# Mutations at the interface of an antibody Fv with a Polyporaceae cupredoxin

The starting design is an antibody Fv, with heavy (HC) and light (LC) variable domains, set against a helical face and nearby loops of a cupredoxin from Polyporaceae. All structures and effects on binding are computed, not measured.

Target sequence: MLGMRVAAAFSTLASAAVAIAQSNTIINVGEISGEPTFWFDPPHVKVTEVNSTVTFVFRKPGNHTVAQSSYAKPCEPLDGGFNSGFFFVDSSSGTGTWNLTITDVNTPIWFYCAQQISEVHCELGMVGVINPPATGDAFDQFVYRANAATTVVYPSTALTGIGAFATAAVGPQ

Starting design: VH: QVQLQETGGGLVQPGASMKLSCKASGFSLSNVFIYWVRQRPGQGLEWVAWIYYYPGSKDYNDKVKGRATITRDTSSNTAYLQMSSLTSEDTAVYYCARVHRSPRYWGQGTTVTVSS VL: DIVLTQTPLTLPVSPGQRATISCRASQSLYEDGDNYLQWYQQKPGQPPKLLVYWADKLESGVPARFSGSGSGTDFTLTIHPVEPEDFATYFCQQAFTIHVTFGGGTKLEIK

Here is the predicted structure of the unmutated complex.
């Protein structure tokens, strides 16, 4: 006869701390569900562990950047913010990648594409966020502000930003 | 030229449904915010709903939530507002507006009158 | 929601004079160098027409006699000199949030 329940002993052992491993998250640049467009896919992601990476993949035809902005000014570079540089994809260039290491997982990291030669990508909503605020439709509000922007600023290339850094500019995979 | 044109208004009975259309020309609905804004007789302007490109990205004023549906059809470049369970409080001119810095481009409006 | 309170409700003025319309927001509309407050003109039977965006930026094609000013919670639309075609209703509108709201309006009337 088994009168003792395993749940009590398991409950005590379940309180032990579990180490959570670093992760790598993919964001596709200039596509949604495999179709070329002026968008990041997914446009928002969650990263919980410091030194986890976000890899931006440039594989559909187009010319795009990943540049850090503030929430208030989605189409302007954040002072001290990162910028991947532009990566042009055509039939000959192949896939580009840009790897961003996340050092602050507690503060949202907002970004945009600065391309404006044929279309103004940021004003069309080509923006994203790492670790959006949990409530209040913050990402929708950010897209609204991008759609409402009057100025899109071309940033210079910068590998170190606020809450994240890269060790190289965007380049061929 | 950027233009918006609303249709589908008219006289409706209390409790009925309506479907309003907003045809866009001179730009694509694919990447922009579209608002439906209404103006009740003798009153100011009130947002009703908004929609933009990213799937599922839409919202409604609390006054219409649960009985309103905003959609768009990119192939016809048209946005829609459906509302059910209409009351006299829904009597208004309904405008669609495209955001560019602010709601800048407005249609001429379509009037909905809910009357027994 | 952000409440916008316009004063006065009705403003009688003679052509050639200065008209001043106030809008007060229930919270600051300022962030990072910009104030997210617009002014619209509306004539009977017509949609709203944008005059001023982001507190003080004049929309293209709007006459220079229109100007906006203010910051934070207190904003002003000024018309000087008032022309006969300016008799209309004026609304302020905030876009600080995606849930945009409008003031109750100020009717500019011939004195």

Numbering is sequential along each chain, and residues without an HC or LC label belong to the target. Helical Y144 is surrounded by HC F33, HC Y35, HC V99, LC A95 and LC I98. CDR-H2 stretches from D140 to the loop residues I32, W39 and P43, while LC E31 and LC D34 form salt bridges with R145 and K73, respectively. This design is the first baseline against which mutations are compared.

## HC Y54Q and HC S57K

Combining HC Y54Q with HC S57K is expected to reduce affinity greatly. In the baseline, HC Y54 rests against P43 and HC S57 grazes D140. The mutant cannot be placed reliably on the target, so its contacts offer no explanation. Both mutations are dropped.

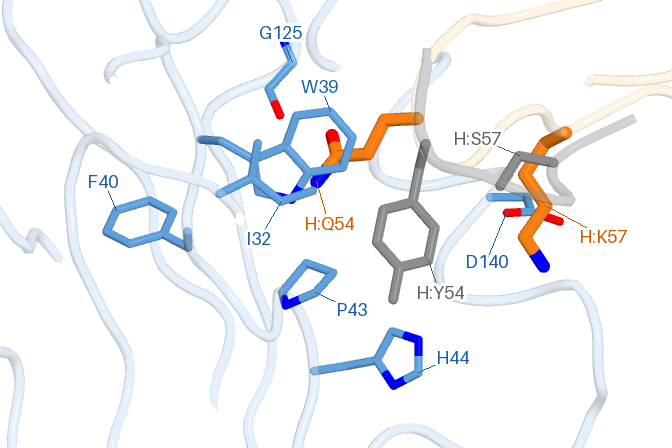
HC Y54Q and HC S57K near W39, P43 and D140, with old side chains in gray, new ones in orange and target residues in blue. Throughout, dashed lines are the polar contacts of just the one model drawn; a bond that most other predictions lack is treated as absent in the text.

## HC R101L and LC Y36K

HC R101L with LC Y36K is expected to leave affinity about unchanged. The leucine keeps the arginine's contact with T150, reaches A148 and forms a backbone hydrogen bond with N147. The lysine has no stable partner, whereas LC Y36 brushed A72 and K73. HC V99 and LC A95 also lose contact with Y144, so gains and losses may cancel. The baseline stands.

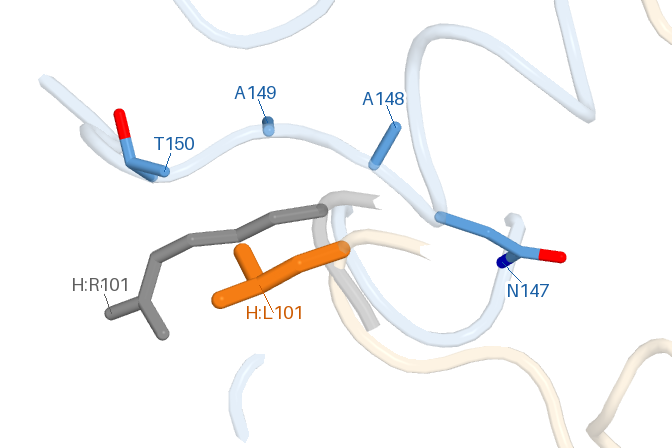
HC R101L beside N147, A148 and T150.

## HC F33Y and HC V99P

Together, HC F33Y and HC V99P are expected to reduce affinity. HC F33 lies against V143, Y144 and N147; the tyrosine keeps V143 but hydrogen-bonds to D140, which HC Y52 releases. The proline touches N147, where the valine touched Y144. Withdrawing both positions from Y144 may cost more than the new hydrogen bonds return, and neither mutation is kept.

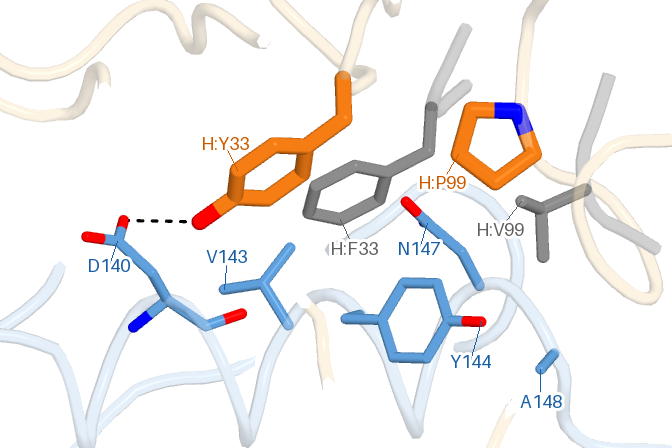
HC F33Y and HC V99P with D140, V143, Y144 and N147.

## HC F33D and HC P103T

The design carrying HC F33D and HC P103T is expected to lose much of its affinity and is discarded. No dependable complex emerges. HC P103 only skims Y144, while aspartate at HC 33 would replace a well-packed ring with a negative charge near D140. That is a plausible penalty, although this design cannot separate the two effects.

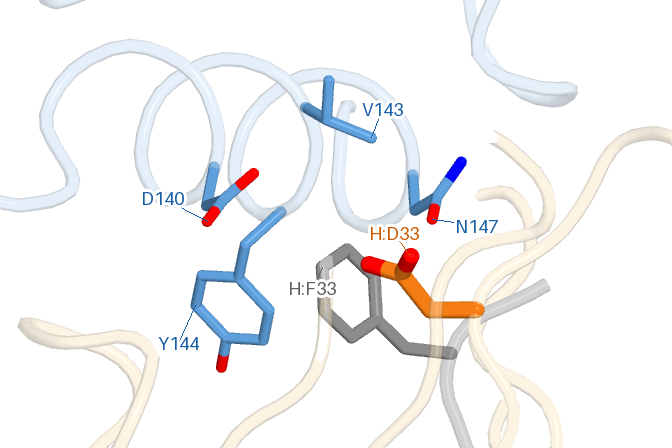
HC F33D with D140, V143, Y144 and N147.

## HC V32H

HC V32H is expected to enhance affinity and becomes the baseline. The valine in CDR-H1 lightly touches N147, and the histidine brushes both N147 and L124. Such faint contacts explain little. HC S57 gains a hydrogen bond to D140, so the benefit may come indirectly from how the loops settle.

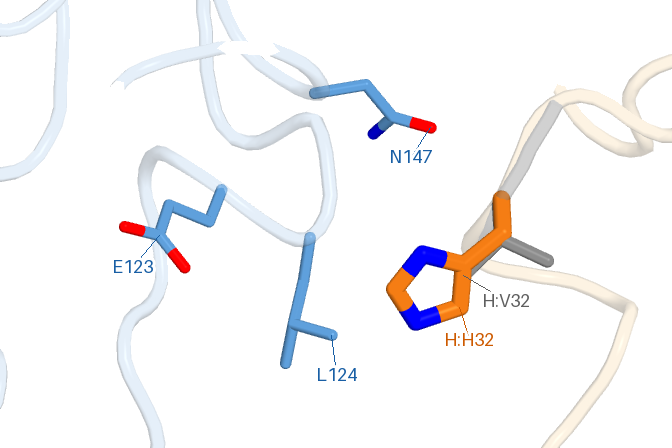
HC V32H near E123, L124 and N147.

## HC Y54V

A reduction in affinity is expected from HC Y54V. In the current baseline, the tyrosine spans I32, W39 and P43 and hydrogen-bonds to D41. Valine retains only W39, apparently being too short to cover this loop surface, and its side chain cannot form a hydrogen bond. Tyrosine stays.

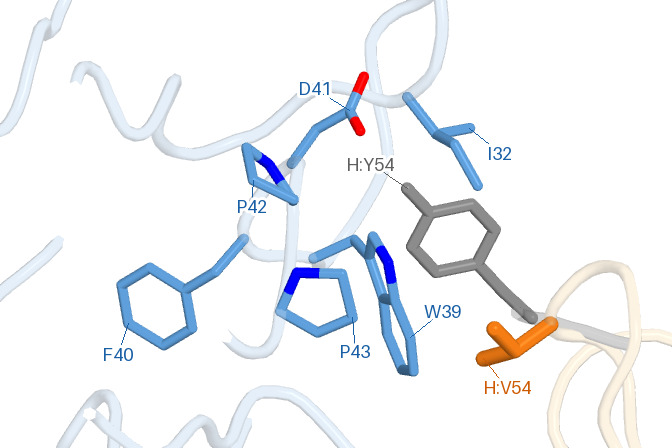
HC Y54V against I32, W39, D41 and P43.

## LC I98Y

LC I98Y is expected to reduce affinity and is not adopted. The isoleucine in CDR-L3 nestles against D140 and Y144, with a backbone hydrogen bond to Q141. Tyrosine preserves these interactions, adds packing with D137 and Q141, and hydrogen-bonds to D137. The contacts do not explain the loss, but they show that touching more of the target need not improve a design.

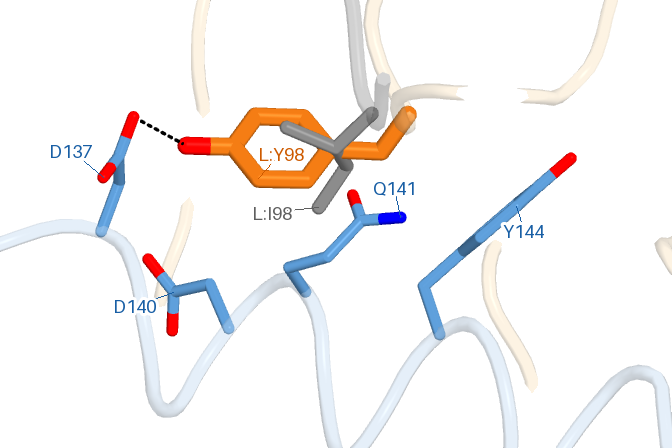
LC I98Y with D137, D140, Q141 and Y144.

## HC F33Q

For HC F33Q, the expected reduction in affinity is large, and the phenylalanine is retained. The mutant yields no credible binding arrangement. Since it carries no other change, the loss traces to HC 33, where a flexible, polar amide is probably a poor substitute for a ring lying against V143, Y144 and N147.

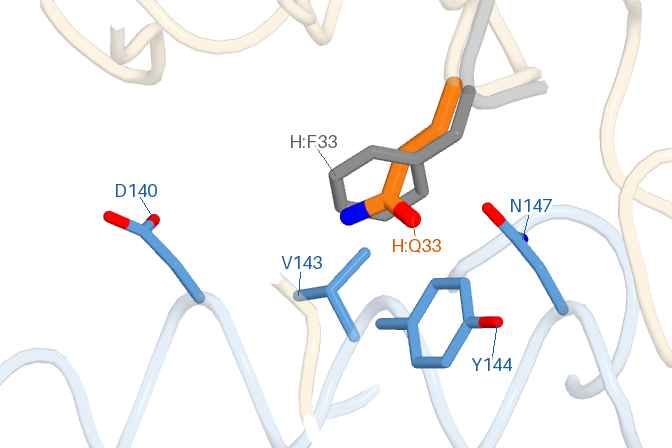
HC F33Q with V143, Y144 and N147.

## HC Y53M

HC Y53M is expected to have little effect on affinity. Methionine maintains the tyrosine's contact with W39 and also reaches I32, while LC Y36 comes to rest on R145. A flexible hydrophobic side chain seems to serve about as well as a ring here. The baseline is unchanged.

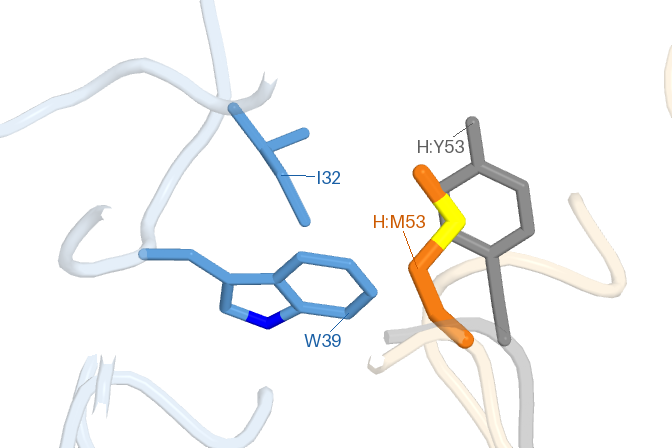
HC Y53M beside I32 and W39.

## HC V99L and HC S102Q

The CDR-H3 pair HC V99L and HC S102Q is expected to enhance affinity, and both enter the baseline. The valine packed against Y144 and the serine grazed it, yet neither replacement contacts the target consistently. HC Y35 and LC A95 also stop packing with Y144, and LC W54 leaves T150. These losses cannot account for the gain. A change in loop shape is possible, but neither mutation can be credited individually.

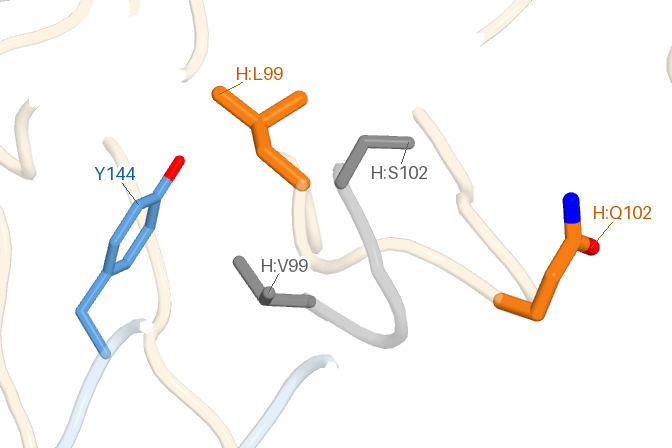
HC V99L and HC S102Q with Y144.

## HC R101Q

With HC R101Q, expected affinity stays essentially level. The arginine now only brushes A148, whereas glutamine sits against N147, and HC S30 picks up W39. The positive charge appears dispensable, but the mutation is not adopted from this design.

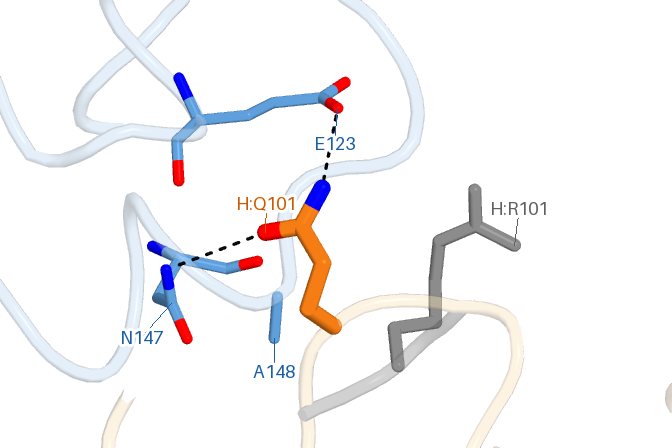
HC R101Q near E123, N147 and A148, with the old binder laid onto the new pose.

## HC Y54H and LC F96R

No appreciable change in affinity is expected when HC Y54H accompanies LC F96R. Histidine covers I32, W39 and P43 as tyrosine did, touches D41, and hydrogen-bonds to the F40 backbone in place of D41. This suggests that another polar ring can fill the site. The arginine keeps the phenylalanine's backbone hydrogen bond to Q141 but loses the one to R145, whose positive charge it now approaches. Opposing effects could be hidden in the pair, and neither mutation is carried forward.

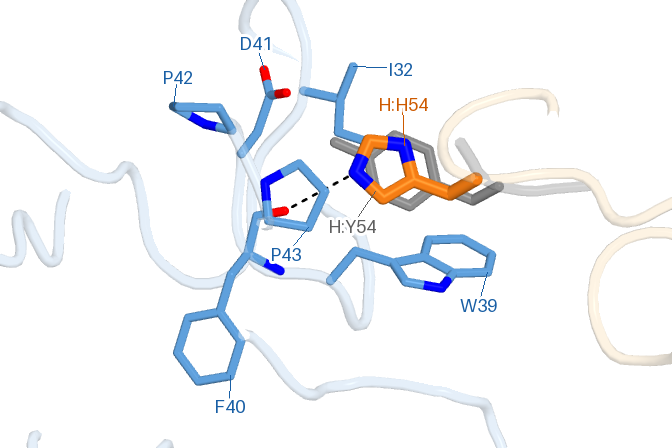
HC Y54H with I32, W39, F40, D41 and P43.

## HC Y52M and HC R101Q

Pairing HC Y52M with HC R101Q is expected to enhance affinity, giving a new baseline. Methionine gives up the tyrosine's hydrogen bond to the L124 backbone, keeps V143 and adds contact with D140. Glutamine again settles against N147, and LC W54 regains T150. Because HC R101Q alone was neutral, the gain probably comes from the methionine or from the combination. Its flexible chain may fit the helix surface more closely.

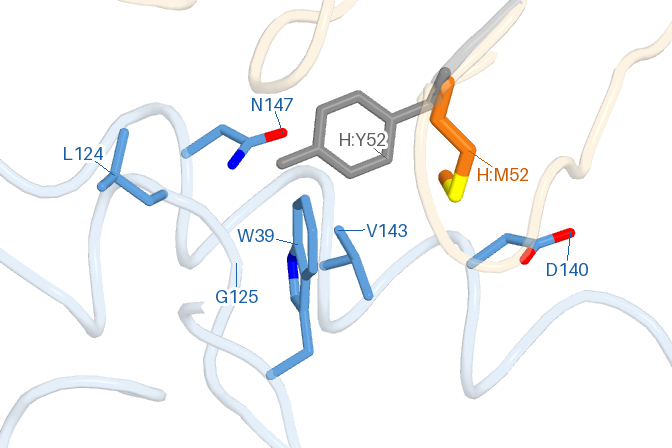
HC Y52M with L124, D140 and V143.

## HC Y54K and LC D34Q

HC Y54K plus LC D34Q is expected to reduce affinity sharply. Lysine touches W39 and F139 but loses the tyrosine's packing with I32 and P43 and its hydrogen bonds to D41 and the F40 backbone. Glutamine forfeits the aspartate's salt bridge to K73 and merely skims A148 and T150. Either loss could contribute, and both mutations are set aside.

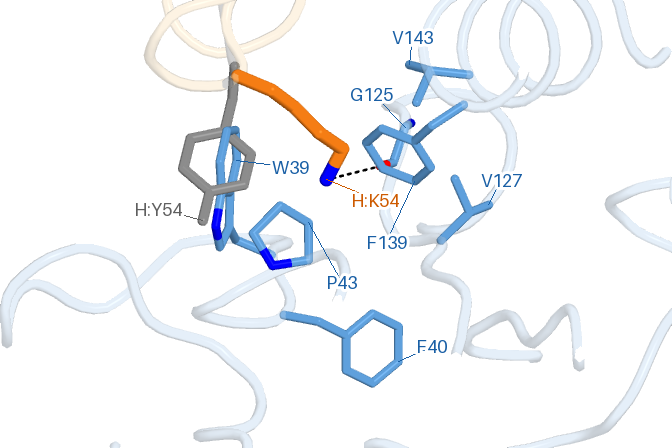
HC Y54K with W39, F40, P43 and F139.

## LC A95M and LC I98P

A steep fall in affinity is expected for LC A95M with LC I98P, so the baseline holds. Methionine keeps the alanine's backbone hydrogen bond to Y144 and adds packing with Y144 and A148. Proline still touches Y144 but loses D140 and the backbone hydrogen bond to Q141, consistent with its lack of an amide hydrogen. Backbone hydrogen bonds from LC F96 to R145 and HC Y54 to F40 also disappear. CDR-L3 may be distorted, though neither mutation is tested alone.

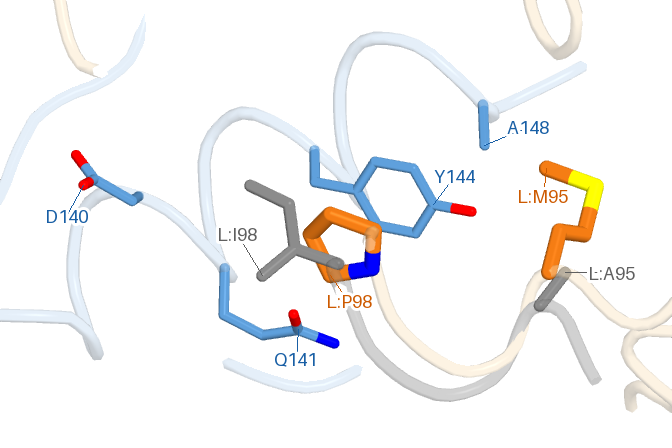
LC A95M and LC I98P with D140, Q141, Y144 and A148.

## The resulting design and the target's preferences

The best design carries HC V32H, HC Y52M, HC V99L, HC R101Q and HC S102Q. Its interface is modelled with confidence, and its affinity is expected to be much higher than that of the starting design.

Final design: VH: QVQLQETGGGLVQPGASMKLSCKASGFSLSNHFIYWVRQRPGQGLEWVAWIMYYPGSKDYNDKVKGRATITRDTSSNTAYLQMSSLTSEDTAVYYCARLHQQPRYWGQGTTVTVSS VL: DIVLTQTPLTLPVSPGQRATISCRASQSLYEDGDNYLQWYQQKPGQPPKLLVYWADKLESGVPARFSGSGSGTDFTLTIHPVEPEDFATYFCQQAFTIHVTFGGGTKLEIK

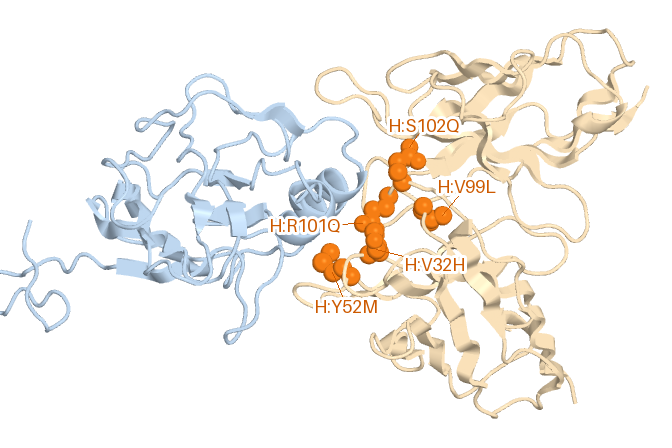
The final complex, with the target in pale blue, the binder in pale orange and side chains that differ from the start as orange spheres.

The predictions favor a binder that covers both the helix around Y144 and the loop around W39. On the helix, they favor phenylalanine at HC 33, methionine at HC 52 alongside glutamine at HC 101, and isoleucine at LC 98, with the CDR-L3 backbone free to hydrogen-bond to Q141, Y144 and R145. On the loop, HC 54 is best served by a ring that can hydrogen-bond, tyrosine or possibly histidine, while HC 53 tolerates methionine. Acidic LC E31 and LC D34 complement R145 and K73, although neither is tested in isolation. Histidine at HC 32 and the leucine and glutamine pair at HC 99 and HC 102 are favored despite making little direct contact.

The predictions disfavor polar replacements at HC 33, non-aromatic residues at HC 54, and tyrosine or proline at LC 98, with the caution that several of these appear only in paired mutations.